# Redesigning a nanobody against a BolA family regulator

The target is a BolA family transcriptional regulator from Alphaproteobacteria, possibly a single domain of it: MSAMAAAIETKLREAFAPQSLIVRDVSANHAGHAGARPGGQTHFEVEIACAAFNGLNRLAMHRAVMGQLDDEFAGTLHALNIKAKGVTED

The starting nanobody, numbered sequentially like the target, is: EVQLVESGGGLVQPGGSLRLSCVGSGRTSDIFFIGWYRQAPGQEPEFLARILDDGSTYYADSVKGRFTISRDLAKSTVYLQMDYLKPEDTAVYYCNAILLRGSGPAWGQGTQVTVSS

Backbone model:
């Protein structure tokens, strides 16, 4: 697991105590695209399910996740695909 | 940059009530929402309730109808009123703040609630 993936995972586990969390470095799929860098660590996918998101719409869940990662976006993080949901709701 | 302190825990008999406080200091204007969690020894944290910056609230089914979250913006304080307490409500209670921008969440140190005869 890359250092950026570990940082994202640590931040999100600490913030939301999620029931499930998967962080994937997908930078290799974007090599040669805008925001790509040698060494990668620029593009990530996050799947997160937590009870704190129950009753929030998709935009609110994305804002909550994005707001935790200012340091990461100031570093190599360029793009983040977020799949967020509550635990007991659709 | 945001610090939270919980208070109001203690020992109470079944059927009793407690009101917890979560006092914020620092850059509290960055807060998107405040949530309450509890954790009993050997268990995962359980989400209880949330109040958003617009005042809207949400409650977990396990506490709906017994717990009420509210706030006093002038005091930078969020409250959790807990009524009809049961032994299974025994836990350390934590508040946290999820920020609109920042370097991660703010959590308090927790306050013990014990419901026992």
């Amino acid at each position: 697991m890359s250092a950026m993936a570990a940082a994202i995972e640590t931040k999100l586990r600490e913030a939301f105590a999620p029931q499930s969390l998967i962080v994937r470095d997908v930078s290799a799929n974007h090599a040669g695209h805008a925001g790509a860098r040698p060494g990668g660590q620029t593009h990530f996918e996050v799947e997160i399910a937590c009870a704190a998101f129950n009753g929030l719409n998709r935009l609110a869940m994305h804002r909550a996740v994005m707001g935790q990662l200012d340091d990461e976006f100031a570093g190599t993080l360029h793009a983040l695909n977020i799949k967020a949901k509550g635990v007991t709701e659709d | 940059e945001v610090q939270l302190v919980e208070s109001g825990g203690g020992l109470v008999q079944p059927g009793g009530s407690l009101r917890l406080s979560c006092v914020g200091s620092g850059r509290t204007s960055d807060i998107f929402f405040i949530g309450w969690y509890r954790q009993a020894p050997g268990q995962e944290p359980e989400f209880l309730a949330r109040i958003l910056d617009d005042g809207s609230t949400y409650y977990a089914d396990s506490v709906k109808g017994r717990f009420t979250i509210s706030r006093d913006l002038a005091k930078s304080t969020v409250y959790l009123q807990m009524d009809y307490l049961k032994p299974e409500d025994t836990a350390v209670y934590y508040c946290n703040a999820i920020l609109l921008r920042g370097s991660g969440p703010a959590w308090g140190q927790g306050t013990q609630v014990t419901v026992s005869s």

All structures and binding effects here are computed estimates, untested by experiment.

## F33Y, I98M and R101K

The binder's Ile98, in CDR3, rests against target Ala15, Phe16 and Ala64, while its Phe33 (CDR1) and Arg101 (CDR3) only graze the target. In terms of binding, these changes presumably make the nanobody far inferior to the starting design, our incumbent. No reliable pose emerges. Flexible methionine may fill that hydrophobic patch less well, but it is not tested alone.

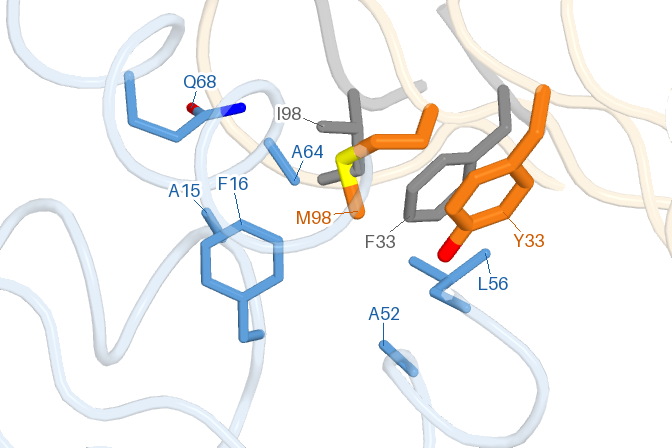
I98M and F33Y near target Ala15, Phe16 and Ala64, with old side chains gray, new ones orange and target residues blue. Here and below, any dashes link polar atoms that lie close in one sampled model; the text counts only contacts that most of the models share.

## N96G, R101E and G102A

In CDR3, Asn96 hydrogen-bonds to the backbone of target Ala15, Gly102 bonds to target Gly67 and Asp70, and Arg101 brushes that same pair. There is reason to expect much weaker binding. The complex cannot be modeled with confidence. Losing the asparagine's amide or placing glutamate near Asp70 could each contribute.

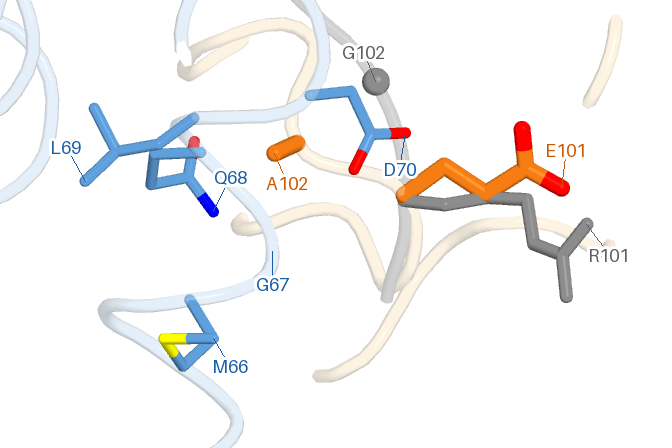
G102A and R101E, overlaid on the earlier design's pose, beside target Gly67 and Asp70.

## S103T and P105L

Further along CDR3, Ser103 hydrogen-bonds to target Asp71, and Pro105 lies against target Glu14 and Ala15. In this variant, the predicted interaction is greatly weakened. Its placement is uncertain, so I can only suggest that the branched replacements crowd the loop against the helices.

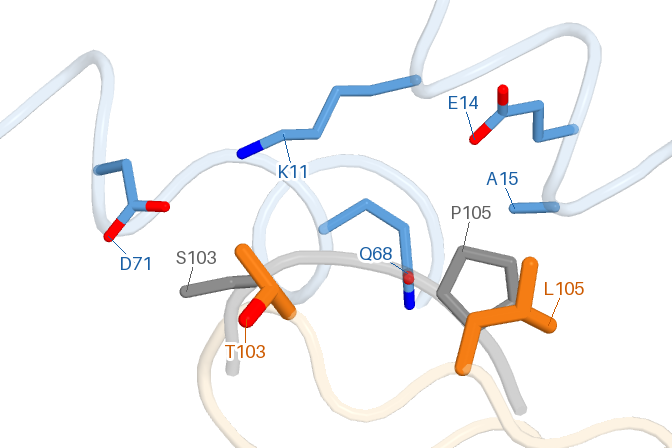
P105L and S103T near target Glu14, Ala15 and Asp71.

## F32I, F33L and R101K

The binder's Phe32, in CDR1, covers Ala60, Arg63 and Ala64 on a target helix, whereas Phe33 and Arg101 are marginal contacts. As a binder, this variant is presumably far inferior to the incumbent. It finds no convincing pose, perhaps because aliphatic side chains cannot replace the broad rings of CDR1.

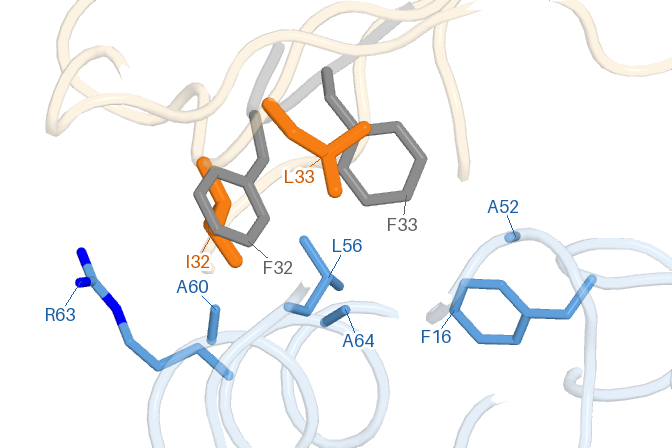
F32I and F33L near target Leu56, Ala60, Arg63 and Ala64.

## F33Y and R50Y

Arg50, in the binder's CDR2, hydrogen-bonds to the backbone of target Ala52 and Asn54 and leans on Leu56; Phe33 lightly touches nearby. We can expect these changes to weaken binding. The docking is unresolved, though tyrosine would struggle to reproduce arginine's spread of hydrogen-bond donors.

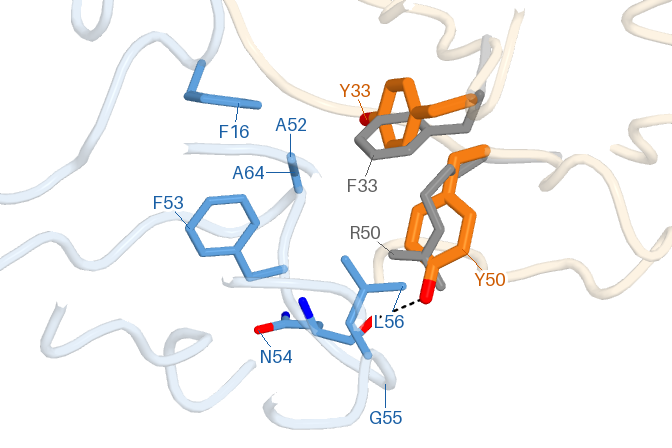
R50Y and F33Y near target Ala52, Asn54 and Leu56.

## N96K and L100I

The binder's Asn96 bonds to the backbone of target Ala15, and its Leu100 skims target Arg63 and Gly67. The modeled interaction is weakened, and no trustworthy pose results. Lysine may be too long for the asparagine's bond, although L100I could share the blame.

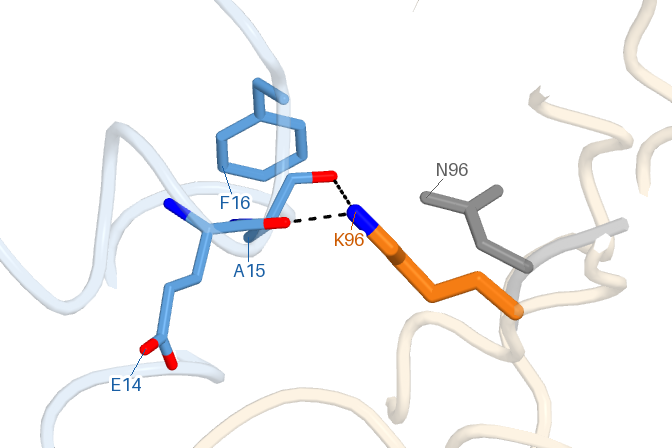
N96K beside target Glu14, Ala15 and Phe16.

## F32Y, Y58R and P105G

Each CDR changes here: Phe32 sits on target Ala60, Arg63 and Ala64, Tyr58 on Asn54 and Gly55, and Pro105 on Glu14 and Ala15. For binding, the result is presumably far inferior to the incumbent. With three packing sites altered and no dependable structure, the cause stays open.

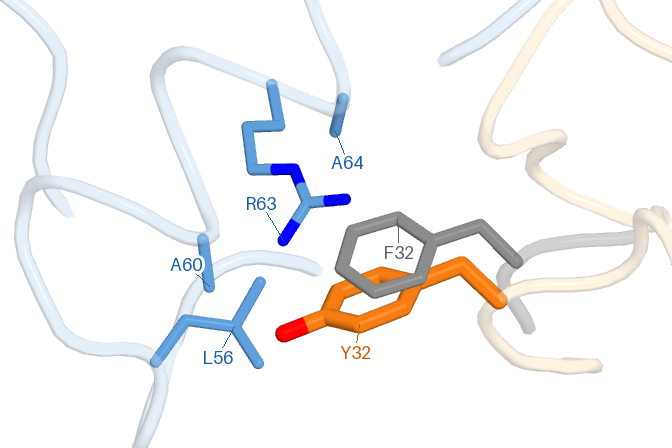
F32Y near target Ala60, Arg63 and Ala64.

## I98T and G104S

The binder's Ile98 contacts target Ala15, Phe16 and Ala64, while its Gly104 hardly reaches target Lys11 and Gln68. There is reason to expect far weaker binding. The pose is indeterminate, but smaller, more polar threonine plausibly suits that hydrophobic patch poorly.

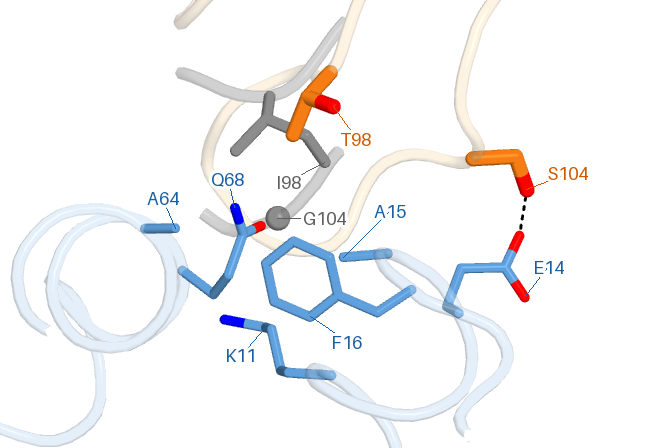
I98T and G104S near target Lys11, Ala15, Phe16, Ala64 and Gln68.

## Y58R and R101L

The binder's Tyr58 lies over the target's Asn54–Gly55 loop, and its Arg101 grazes Gly67 and Asp70. In this variant, the computed interaction is sharply weakened, with no settled pose. An exposed glycine offers a flat surface for a ring, which arginine may cover less well.

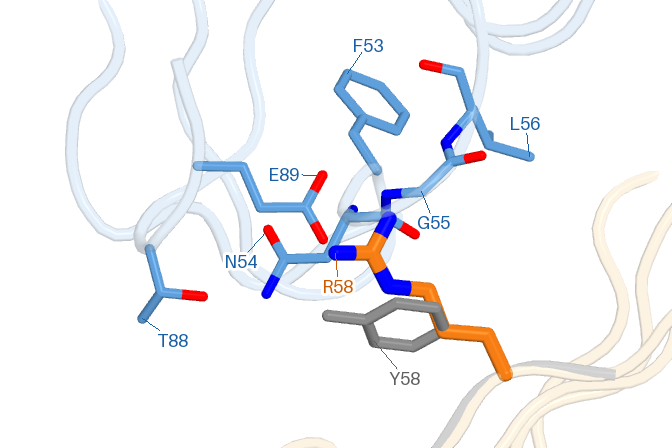
Y58R, overlaid on the earlier design's pose, near target Asn54 and Gly55.

## Y58D and N96T

These changes replace the binder's ring over target Asn54 and Gly55 and its amide bonded to target Ala15. They presumably leave binding far inferior to the incumbent's. The model gives no credible arrangement; both replacements may simply be too short to keep those contacts.

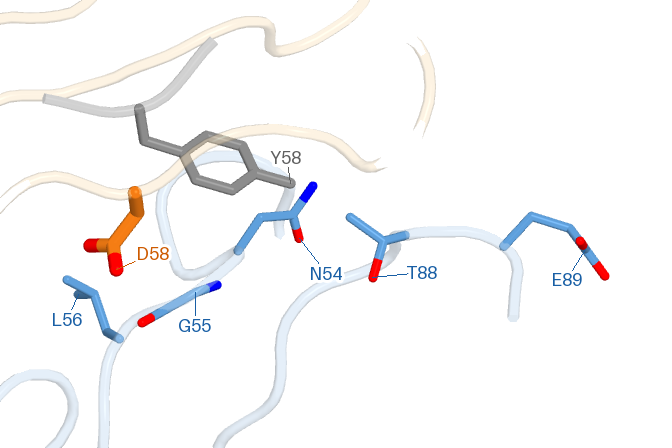
Y58D near target Asn54, Gly55 and Glu89.

## R50V and G102N

The binder's Arg50 bonds to the backbone of target Ala52 and Asn54, and its Gly102 to target Gly67 and Asp70. Binding is expected to be much weaker. The pose is again uncertain. Valine's side chain cannot donate hydrogen bonds, a likely cost, though G102N may add to it.

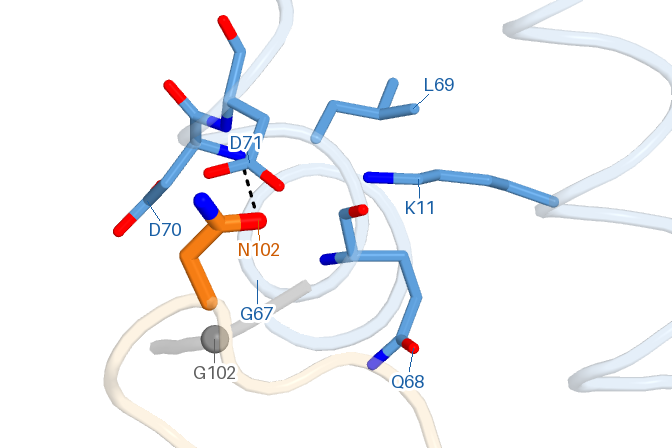
G102N near target Gly67, Gln68 and Asp70.

## L52T and S103N

Leu52, in the binder's CDR2, rests on target Leu56, and Ser103 bonds to target Asp71. In this variant, the predicted interaction is strengthened, and it becomes the incumbent.

Thr52 only brushes Leu56. Asn103, however, keeps the bond to Asp71, nestles against Asp70 and Asp71, and reaches their backbone. Its neighbors Gly102 and Gly104 gain main-chain bonds to target Leu69 and Gln68, respectively. The longer amide probably seats the loop more closely, though the two changes are not separated.

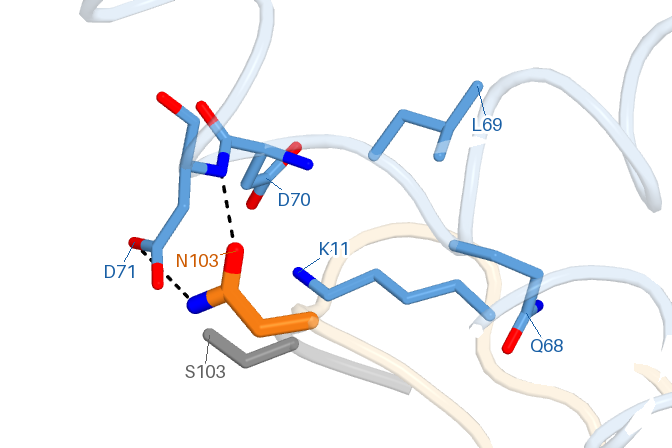
S103N near target Gln68, Leu69, Asp70 and Asp71.

## P105A

The binder's Pro105 sits against target Glu14 and Ala15. In terms of binding, P105A presumably makes the nanobody superior to the incumbent, and it is carried forward.

Ala105 keeps the Ala15 contact and adds a backbone hydrogen bond to target Gln68. Unlike proline, alanine has a free backbone NH, which may explain the gain. Leucine and glycine have one too, but they came with other changes and may fit less well.

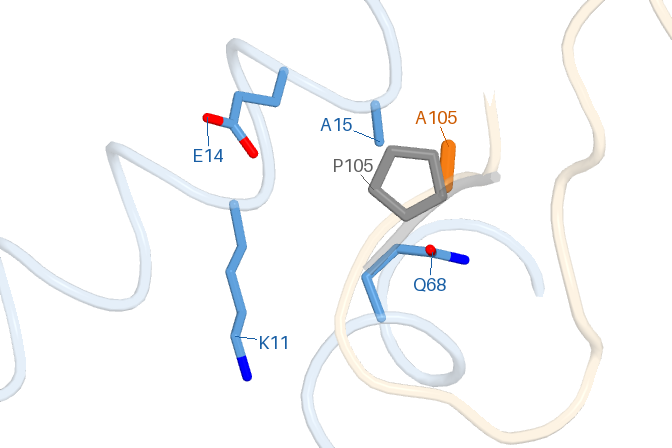
P105A near target Glu14, Ala15 and Gln68.

## R101G

In the current incumbent, Arg101 forms a salt bridge with target Asp70. There is reason to expect that R101G makes binding neither stronger nor weaker, so the arginine stays. Gly101 scarcely touches target Gly67 and Asp70. The bridge apparently contributes little, as is common when water competes for the charges.

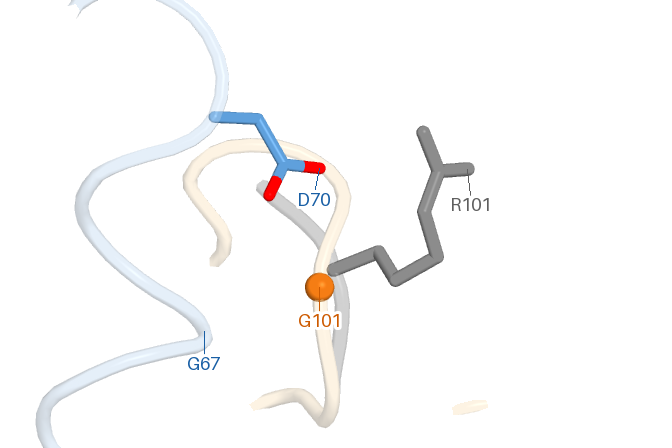
R101G beside target Gly67 and Asp70.

## Y58F and G102S

The binder's Tyr58 covers target Asn54 and Gly55, and its Gly102 now pairs with the main chain of target Gly67, Leu69 and Asp70. Here the modeled interaction is weakened, and the incumbent stands.

Phe58 keeps the same contacts. Ser102 retains a backbone bond to Asp70 but loses the main-chain pairing, and the binder's Ile98 slips off target Ala64. This suggests that CDR3 shifts in this setting, though the missing tyrosine hydroxyl could also matter.

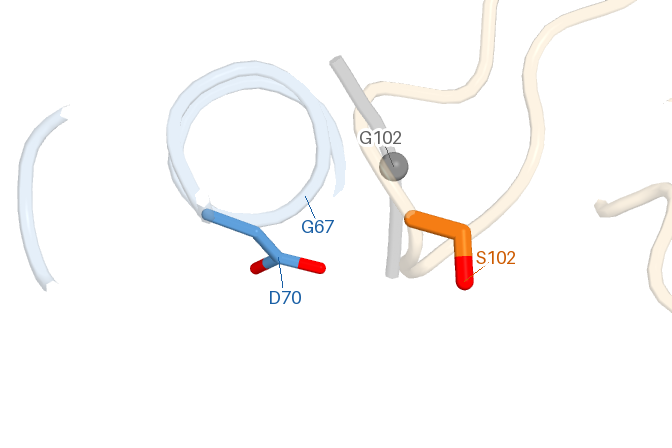
G102S beside target Gly67 and Asp70.

## N96A

The binder's Asn96 still bonds to the backbone of target Ala15. N96A presumably makes binding inferior to the incumbent's, and it is dropped. Ala96 has no lasting contact with the target. This isolated change argues that the amide's bond matters, consistent with the setbacks in variants carrying glycine, lysine or threonine here.

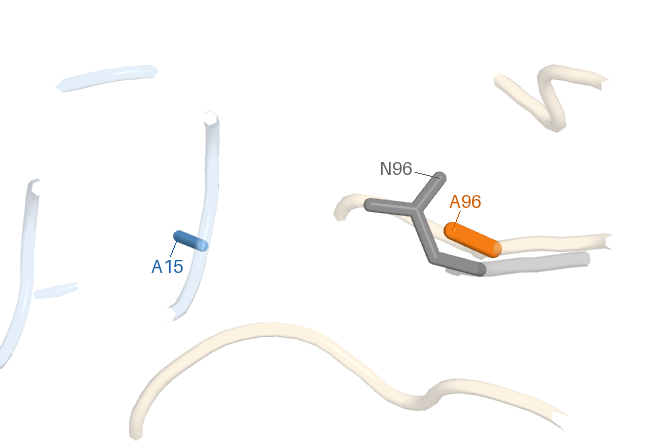
N96A beside target Ala15.

## L100F, G102S and G104S

In CDR3, Leu100 grazes target Gly67, Gly102 pairs with the backbone of target Gly67, Leu69 and Asp70, and Gly104 with that of Gln68. There is reason to expect stronger binding, and all three changes are kept.

Phe100 lies against target Arg63, a good partner for an aromatic ring. Ser102 keeps the main-chain bonds to Gly67 and Asp70 and adds a bond to Gln68, while Ser104 makes no persistent contact. The binder's Asn103 now reaches target Lys11, and its Ala105 trades Ala15 and Gln68 for Glu14. Both serines appeared earlier in losing variants, so their value may depend on context, and no single change can take the credit.

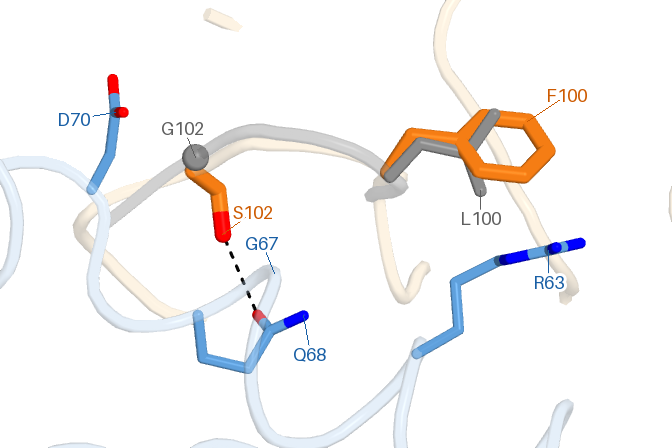
G102S and L100F near target Arg63, Gly67, Gln68 and Asp70.

## What this target wants from a binder

The best design carries L52T, L100F, G102S, S103N, G104S and P105A. It has a confidently modeled interface and is predicted to bind far better than the start: EVQLVESGGGLVQPGGSLRLSCVGSGRTSDIFFIGWYRQAPGQEPEFLARITDDGSTYYADSVKGRFTISRDLAKSTVYLQMDYLKPEDTAVYYCNAILFRSNSAAWGQGTQVTVSS

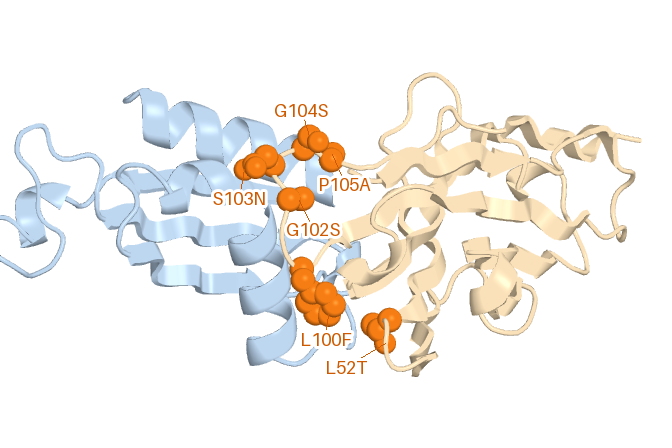
The whole final complex, with the target pale blue, the binder pale orange and side chains that differ from the start as orange spheres.

The predictions favor hydrophobic cover for the target's helices: Ile98 on Ala15, Phe16 and Ala64, Phe32 on Ala60, Arg63 and Ala64, Phe100 on Arg63, and framework Phe47 on Ala51 and Ala52. The target's Asn54–Gly55 loop takes a ring, Tyr58.

They also favor side chains that hydrogen-bond to the target's backbone: Arg50 to Ala52 and Asn54, Asn96 to Ala15, Trp107 to Glu14, and Asn103 to Asp70 and Asp71. Small residues at binder positions 102 and 105 appear to let CDR3 lie close, with the main chain of Leu99 and Ser102 bonding along the target's Gly67–Asp70 stretch. The charge of the binder's Arg101 seems dispensable, and its Asp61 contacts target Glu89 despite their like charges, a pairing no variant tests.

The clearest thing to avoid is removing the amide of Asn96. Variants that replace the binder's Phe32, Phe33, Arg50, Tyr58 or Ile98 are also predicted to bind worse, but those changes always come in combination, so the warning is less certain for any one position.